Target, survivin from Decapoda: MTDKNIFEMSAYEKRLKSFKKWPFSSDTGMSKEKMAAAGFYFTGSKKEPDLAKCFVCLKELDGWEEDDDPWDEHKKHAPYCQFIQLNKSEDTMTFQDMYDLEMHRQCNMITKILKKKLEEFKKQAEATREVLQSLV

Starting antibody Fv: VH: EVQLLESGGGLVQPGGSLRLSCAASGFDIENRDMNWVRQAPGKGLEWVSSIDDSLYETYYADSLKGRFTISRDNSKNTLYLQMNSLRAEDTAVYYCAREGLKDVLIWGQGTLVTVSS VL: QSVLTQPPSASGTPGQRVTISCTGTSSNIGDDSDVSWYQQLPGTAPKLLIYGNNYRPSGVPNRFSGSKSGTSASLAISGLRSEDFADYYCGTKDYSLGRWVFGGGTRLEIK

Modelled complex:
Amino acid sequence: MTDKNIFEMSAYEKRLKSFKKWPFSSDTGMSKEKMAAAGFYFTGSKKEPDLAKCFVCLKELDGWEEDDDPWDEHKKHAPYCQFIQLNKSEDTMTFQDMYDLEMHRQCNMITKILKKKLEEFKKQAEATREVLQSLV
Amino acid sequence: EVQLLESGGGLVQPGGSLRLSCAASGFDIENRDMNWVRQAPGKGLEWVSSIDDSLYETYYADSLKGRFTISRDNSKNTLYLQMNSLRAEDTAVYYCAREGLKDVLIWGQGTLVTVSS
Amino acid sequence: QSVLTQPPSASGTPGQRVTISCTGTSSNIGDDSDVSWYQQLPGTAPKLLIYGNNYRPSGVPNRFSGSKSGTSASLAISGLRSEDFADYYCGTKDYSLGRWVFGGGTRLEIK
């Protein structure tokens, strides 16, 4: 999923449309509408056909069952999620709510990027130390 | 299919260090909560450490903080456990485990760490 | 000491039903955490037997069943067979502490 796609996923309608090959029917508790309302968008593939990711906290979940409630599972597995903590339907969100949520989303994305770069830096530093030790 | 293959175990003296590896296939570890669980000979299961998939927060059993470090290399799809200042009571089979919905763990085959002089 | 309490052993004869209990606290099993059960044959890694309190993964016989009530969970094994000789562990995640907790294990003997 590109960074451009995750910005698009802040809109309910875009998250809903992402569920092109969702394995659960609309008459179950796991409808694509309920998934999108719980903040998820589809990131699945043939190998992982029910993989979905929250646009705010970036939590990715699979292993859904037909009797699950997407909101309850999201809250259980990612209670720190700012979308869950706001606990409002998107149609009742104020501009302040939307702004705060977008700030949290960007902070989460930046934090994840920085942690990935830190791990790459540590890996390069270890490789450099090994090379310097071999020259002795 | 999902597979987890641990390696890096062996015999080490007290105070020594060891790094365990867990090669994952069938899924991307960067997008999953990952765990280490250990089992001392003849004993039960003990959770050791986890790293979450959202912001890569790390968690450790209280008795092990400061000595063990969980990490991952996403380009190799591999989870690590760096174990320092090892003690005899750290002797165990160490399992890599993927977390899933419904509070489930999918286990690897384990790697034996023996700490003795 | 294990955080979840299991009986250290259980036994039965072929064809009988046995239950194995797993008792936690209000902060884990009692706090909407799902319970999973693992079977460990001698010399092998634990294998998933029950997840989500009562779901069976593909390949697990329907004679294995799970349930949860209050701060306790149970694994029931009906139609016992000699191949059911194993250690059985319950596990759950304590979401308040962000850690996994396990029972001490139950050694099931088949007479």
């Amino acid at each position: 999923m590109t960074d451009k796609n995750i910005f698009e996923m802040s809109a309910y309608e875009k998250r809903l449309k992402s569920f092109k090959k969702w394995p659960f029917s609309s008459d179950t508790g796991m409808s694509k509408e309920k998934m999108a309302a719980a903040g998820f968008y589809f990131t699945g593939s043939k190998k992982e056909p029910d993989l979905a990711k929250c646009f705010v906290c970036l939590k990715e979940l699979d292993g859904w069952e037909e009797d699950d409630d997407p909101w309850d599972e999201h809250k259980k597995h990612a209670p720190y999620c700012q979308f869950i903590q706001l606990n409002k339907s998107e149609d009742t969100m104020t501009f302040q709510d939307m702004y705060d949520l977008e700030m949290h989303r960007q902070c989460n994305m930046i934090t994840k990027i920085l942690k990935k770069k830190l791990e790459e830096f540590k890996k390069q530093a270890e490789a450099t130390r090994e090379v310097l030790q071999s020259l002795v | 299919e999902v597979q987890l293959l641990e390696s890096g175990g062996g015999l080490v003296q007290p105070g020594g260090s060891l790094r365990l590896s867990c090669a994952a296939s069938g899924f991307d570890i960067e997008n999953r909560d990952m765990n280490w669980v250990r089992q001392a000979p003849g004993k039960g299961l003990e959770w050791v450490s986890s790293i979450d998939d959202s912001l890569y927060e790390t968690y450790y059993a209280d008795s092990l903080k400061g000595r063990f470090t969980i990490s991952r290399d996403n380009s190799k799809n591999t989870l690590y456990l760096q174990m320092n200042s090892l003690r005899a009571e750290d002797t165990a089979v160490y399992y890599c485990a993927r977390e899933g919905l419904k509070d489930v763990l999918i286990w690897g085959q384990g790697t034996l760490v023996t700490v003795s002089s | 000491q294990s955080v979840l309490t299991q009986p250290p052993s259980a036994s039965g004869t072929p064809g009988q039903r046995v239950t194995i209990s797993c008792t936690g606290t209000s902060s884990n099993i009692g706090d909407d955490s799902d319970v999973s059960w693992y079977q460990q044959l001698p010399g092998t890694a634990p294998k998933l037997l029950i997840y989500g309190n009562n779901y069976r993964p593909s390949g697990v016989p329907n004679r294995f069943s799970g349930s949860k009530s209050g701060t306790s969970a149970s694994l029931a094994i009906s139609g016992l067979r000699s191949e059911d000789f194993a250690d059985y562990y319950c596990g759950t995640k304590d979401y308040s502490l962000g850690r996994w907790v396990f029972g001490g294990g139950t050694r099931l003997e088949i007479k």

The site on the target includes a short strand, L58 to D62, in which basic K59 lies close to acidic E60 and D62. Loops add further acidic residues (E48, E65, D67 and D68) as well as Y80. One helical stretch presents E73, K76 and H77, and another carries a row of lysines: K112, K115, K116 and K123.

The structures and binding effects described here are all computed predictions, not measurements. Antibody residues are marked VH or VL and numbered sequentially along each chain; residues without a prefix belong to the target.

## VL Y95L

VL Y95L, in CDR-L3, leaves predicted binding about the same as in the starting design. The tyrosine rests against K76 and H77 and hydrogen-bonds to H77, whereas leucine keeps only the contact with K76. The salt bridge from VH D103 to K76 also disappears. These interactions seem dispensable here, but the mutation brings no gain and is not kept.

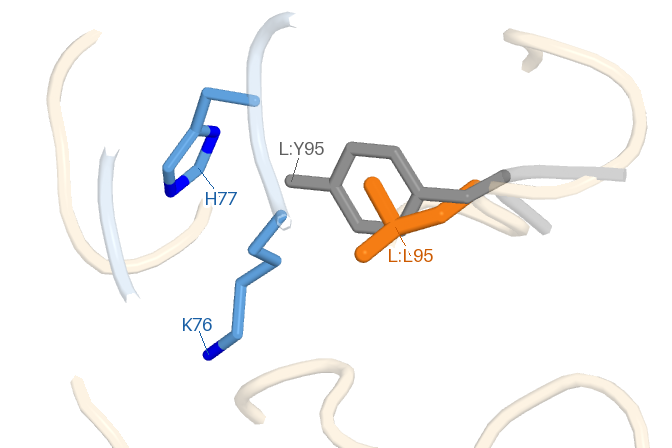
VL Y95L beside target K76 and H77, with the old side chain in gray, the new one in orange and target residues in blue. These views use one predicted model apiece and draw its polar contacts as dashes; the discussion ignores those that don't recur across predictions.

## VH D33R

The CDR-H1 mutant VH D33R is a poorer predicted binder than the starting design. Aspartate forms a salt bridge with K59, while arginine finds no stable partner, and the backbones of VH D53 and VH S54 lose their hydrogen bonds to K112. The likely cause is that a charge complementary to the lysine gives way to a longer, positive side chain. The aspartate stays.

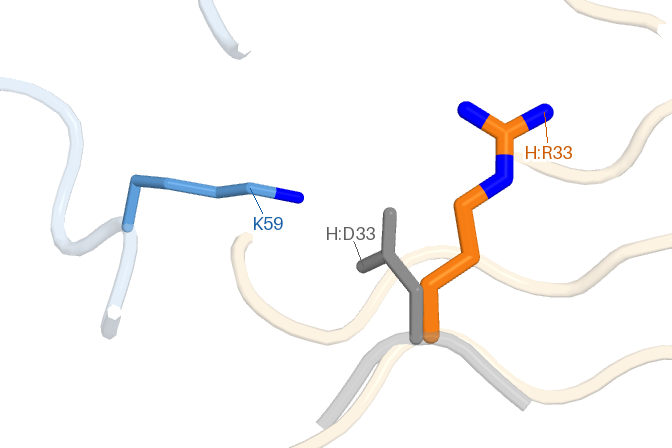
VH D33R shown with target K59.

## VH K102S

For VH K102S, in CDR-H3, the predicted effect is strongly negative. The lysine lies against E65 and forms salt bridges with D68 and E73, placing a positive charge in an acidic patch. The mutant cannot be positioned reliably on the target, so its contacts are unknown. A short, neutral serine presumably lacks the reach and charge that suit this patch, and the starting design remains the best so far.

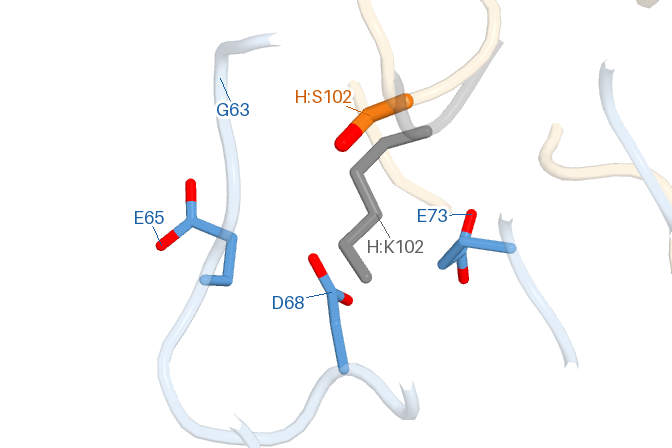
VH K102S shown with target G63, E65, D68 and E73.

## VL D34Q

VL D34Q, in CDR-L1, has an essentially neutral predicted effect. The salt bridge to K76 becomes a hydrogen bond, so an uncharged polar group may be enough for this lysine. Elsewhere, the VH L101 backbone gains a hydrogen bond to H77 and VH K102 loses its salt bridge with E73, changes that may offset each other. The mutation is not carried forward.

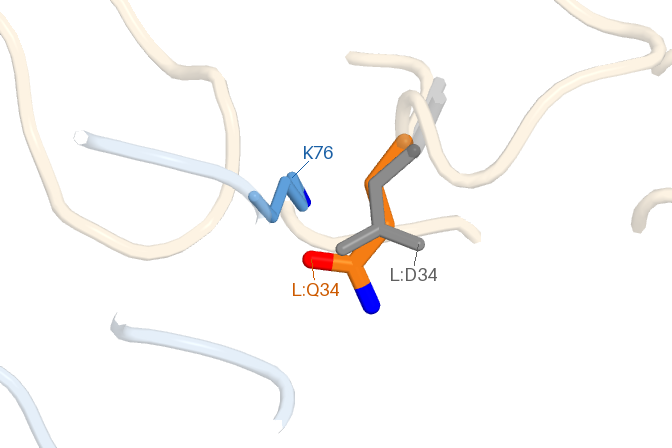
VL D34Q shown with target K76.

## VH S54K

VH S54K, in CDR-H2, gives a poorer predicted binder. Serine sits against K59 and hydrogen-bonds to Y80, while its backbone bonds to K112. Lysine only lies against Y80. The hydrogen bond from VH D53 to the E60 backbone is also lost, as is the pairing of VH K102 with E73. A long, positive side chain probably fits badly near K59 and K112, and the serine is retained.

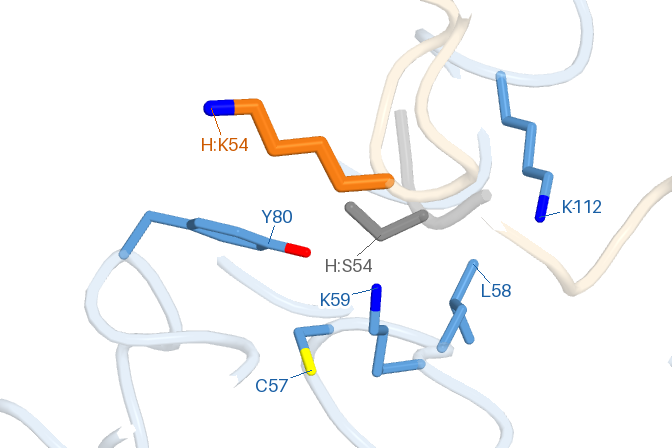
VH S54K shown with target C57, L58, K59, Y80 and K112.

## VH G100S

The CDR-H3 mutant VH G100S is a better predicted binder than the starting design. Glycine only grazes H77, whereas serine hydrogen-bonds to D62. In addition, VH R32 now rests against D62, and VH L101 forms a backbone-to-backbone hydrogen bond with the same residue. The small hydroxyl side chain appears to help fasten the loop to the end of the target strand. This mutant becomes the best design so far.

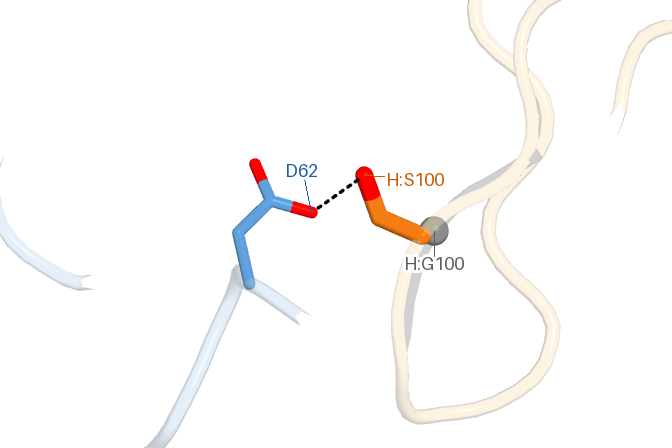
VH G100S shown with target D62.

## VL Y51N

Adding the framework mutation VL Y51N to the VH G100S design has a large negative predicted effect. Tyrosine both lies against E65 and hydrogen-bonds to it, while asparagine makes no lasting contact, probably because it is too short. The VH S54 backbone also loses its bond to K112. New salt bridges, from VH E30 to K116 and from VH R98 to D62, evidently do not compensate, and the mutation is dropped.

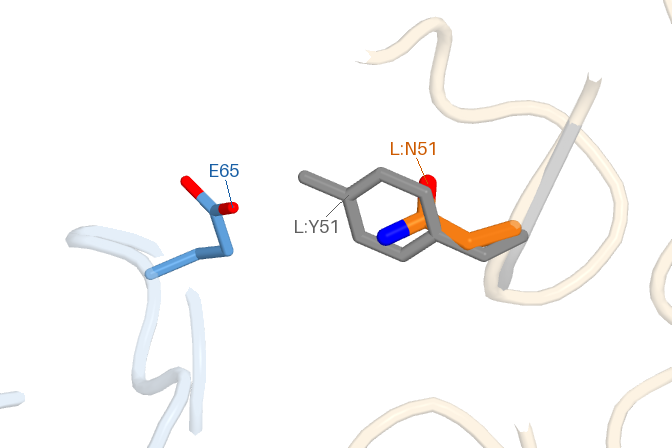
VL Y51N shown with target E65.

## VH R32Y

The predicted effect of VH R32Y, in CDR-H1, is positive. Arginine forms salt bridges with E48 and D62 and rests against D62. Tyrosine lies against both residues and hydrogen-bonds to E48, while VH R98 takes up a salt bridge with D62. The ring may therefore improve the fit without leaving D62 short of a charged partner. The best design so far now carries VH R32Y and VH G100S.

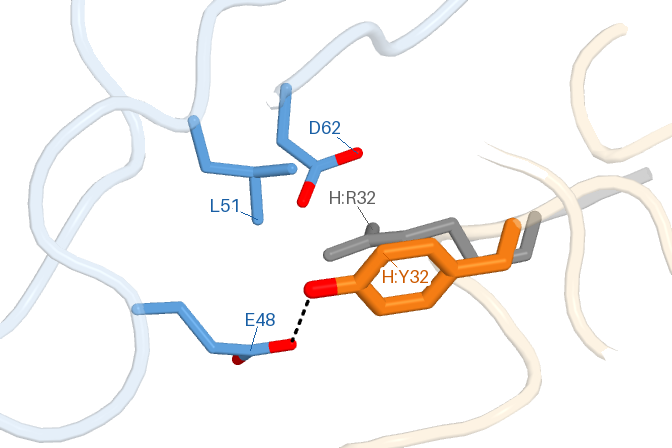
VH R32Y shown with target E48, L51 and D62.

## VH D33Y

The VH D33Y mutant is a much poorer predicted binder than the best design so far. The salt bridge with K59 gives way to a glancing contact. CDR-H2 is affected too: VH D53 no longer rests on E60 or bonds to K112, and VH S54 trades its contact with K59 for one with L58. A new hydrogen bond from VH Y32 to D62 does not rescue the mutant, which is set aside. Together with VH D33R, this suggests that the position needs a compact acidic partner for K59, and that merely avoiding positive charge is not enough.

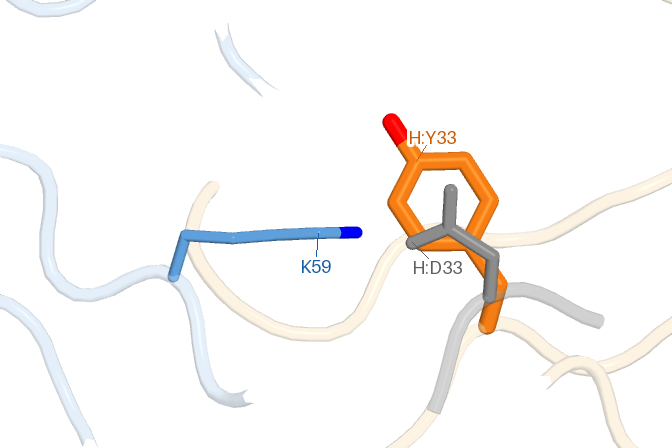
VH D33Y shown with target K59.

## VL Y51W

VL Y51W has a strongly negative predicted effect. Tryptophan touches E65 but does not reproduce the tyrosine's hydrogen bond. VL Y55 loses contact with E65, and D62 loses both its salt bridge with VH R98 and its backbone bond with VH L101. Contacts are gained between VH N31 and E48, VH Y32 and D62, and VH D53 and K59, but the larger ring seems to unsettle its surroundings. Tyrosine stays; since asparagine also loses the bond to E65, the placement of the tyrosine hydroxyl probably matters.

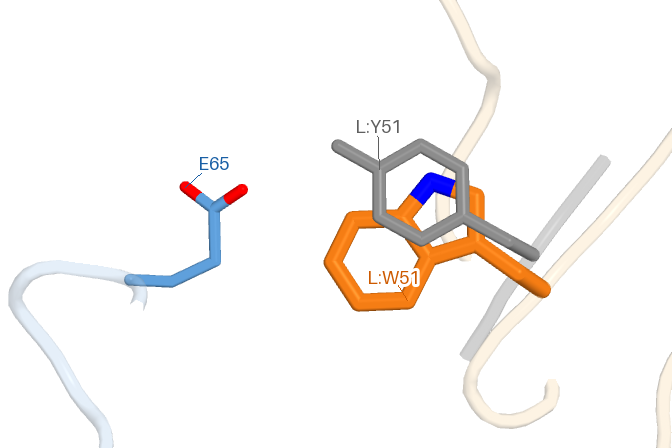
VL Y51W shown with target E65.

## VH D53N

VH D53N, in CDR-H2, yields a better predicted binder. Aspartate forms a salt bridge with K59 but also sits close to the negative charge of E60. Asparagine gives up the salt bridge while still resting against E60, hydrogen-bonding to the E60 backbone and bonding to K112 through its own backbone. Relief of repulsion plausibly outweighs the lost pairing, especially as VH D33 still engages K59. The mutation joins VH R32Y and VH G100S in the best design so far.

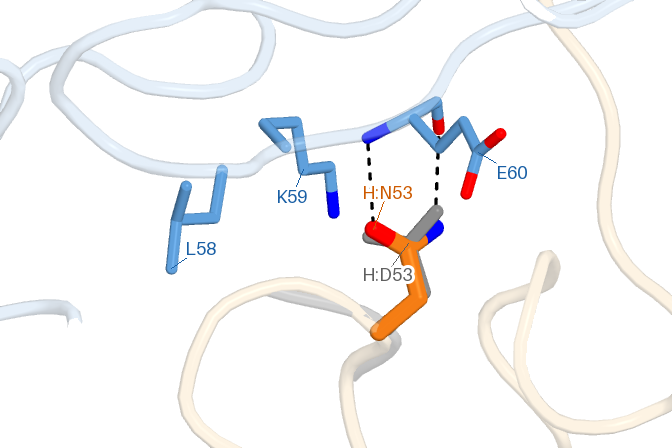
VH D53N shown with target L58, K59 and E60.

## VH S54A

With VH S54A, predicted binding is about unchanged. Alanine loses the hydrogen bond to Y80 but preserves the contact with K59 and the backbone bond to K112. Set beside the lysine mutant, this suggests that being small and uncharged matters more here than having a hydroxyl. The mutation is not adopted.

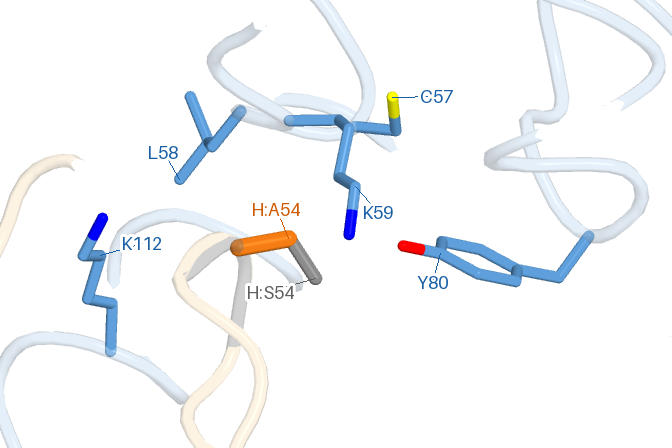
VH S54A shown with target C57, L58, K59, Y80 and K112.

## VL Y95D

The VL Y95D mutant is predicted to bind about as well as the best design so far. In that design, tyrosine touches K76 and H77 without a hydrogen bond. Aspartate keeps these contacts and adds a hydrogen bond to H77; the contacts do not explain why no benefit follows. As with leucine, the position appears tolerant, and tyrosine is left in place.

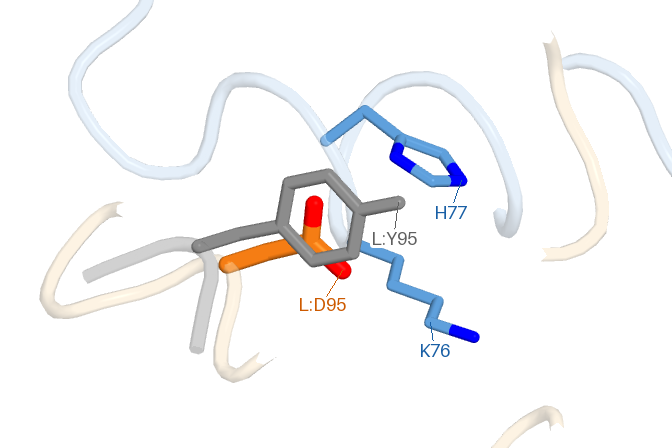
VL Y95D shown with target K76 and H77.

## VH Y56E

VH Y56E, in CDR-H2, makes little difference to predicted binding. Tyrosine lies across K112, K115 and K116, whereas glutamate touches only K115 and forms no salt bridge despite its basic surroundings. VH D73 also stops resting against K123. These losses may be balanced elsewhere, as VH N31 gains a hydrogen bond to E48, and VH S54 bonds to the C57 backbone and settles against Y80. The mutation is not kept.

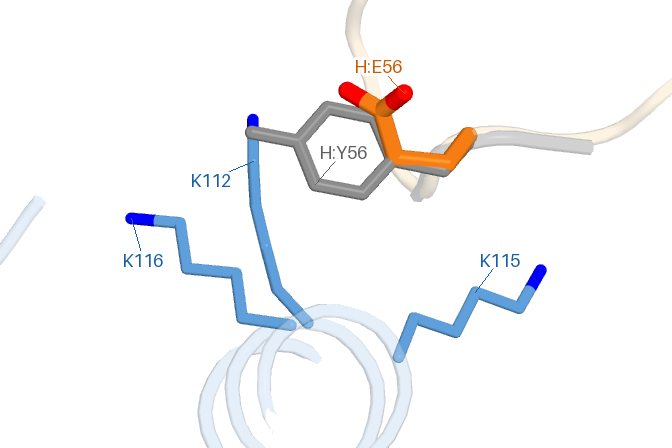
VH Y56E shown with target K112, K115 and K116.

## The final design and what the target favors

The best design overall carries VH R32Y, VH D53N and VH G100S. It is a much better predicted binder than the starting design, and its interface is modelled with confidence.

Final sequence: VH: EVQLLESGGGLVQPGGSLRLSCAASGFDIENYDMNWVRQAPGKGLEWVSSIDNSLYETYYADSLKGRFTISRDNSKNTLYLQMNSLRAEDTAVYYCARESLKDVLIWGQGTLVTVSS VL: QSVLTQPPSASGTPGQRVTISCTGTSSNIGDDSDVSWYQQLPGTAPKLLIYGNNYRPSGVPNRFSGSKSGTSASLAISGLRSEDFADYYCGTKDYSLGRWVFGGGTRLEIK

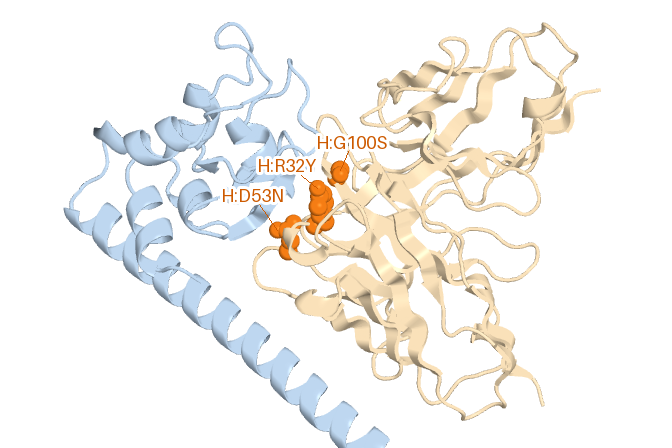
The whole final complex, with the target in pale blue, the antibody in pale orange and the side chains that differ from the start as orange spheres.

The predictions favor a binder that keeps a compact acidic residue at VH 33 facing K59, a long basic residue at VH 102 among E65, D68 and E73, and tyrosine at VL 51 hydrogen-bonded to E65. Along the target strand they favor neutral hydrogen-bonding side chains: tyrosine at VH 32 against E48 and D62, asparagine at VH 53 beside E60, and serine at VH 100 bonded to D62. VH L101 also covers L61 to W64 and H77, although no mutant tests its importance.

VH 54 appears best kept small, while VL 34, VL 95 and VH 56 accept the substitutions tried without clear gain or loss. The predictions argue against bulky or basic residues at VH 33, lysine at VH 54, a short neutral residue at VH 102, and replacements at VL 51 that lose the hydrogen bond to E65. They also disfavor a negative charge at VH 53, where pairing with K59 brings it close to E60.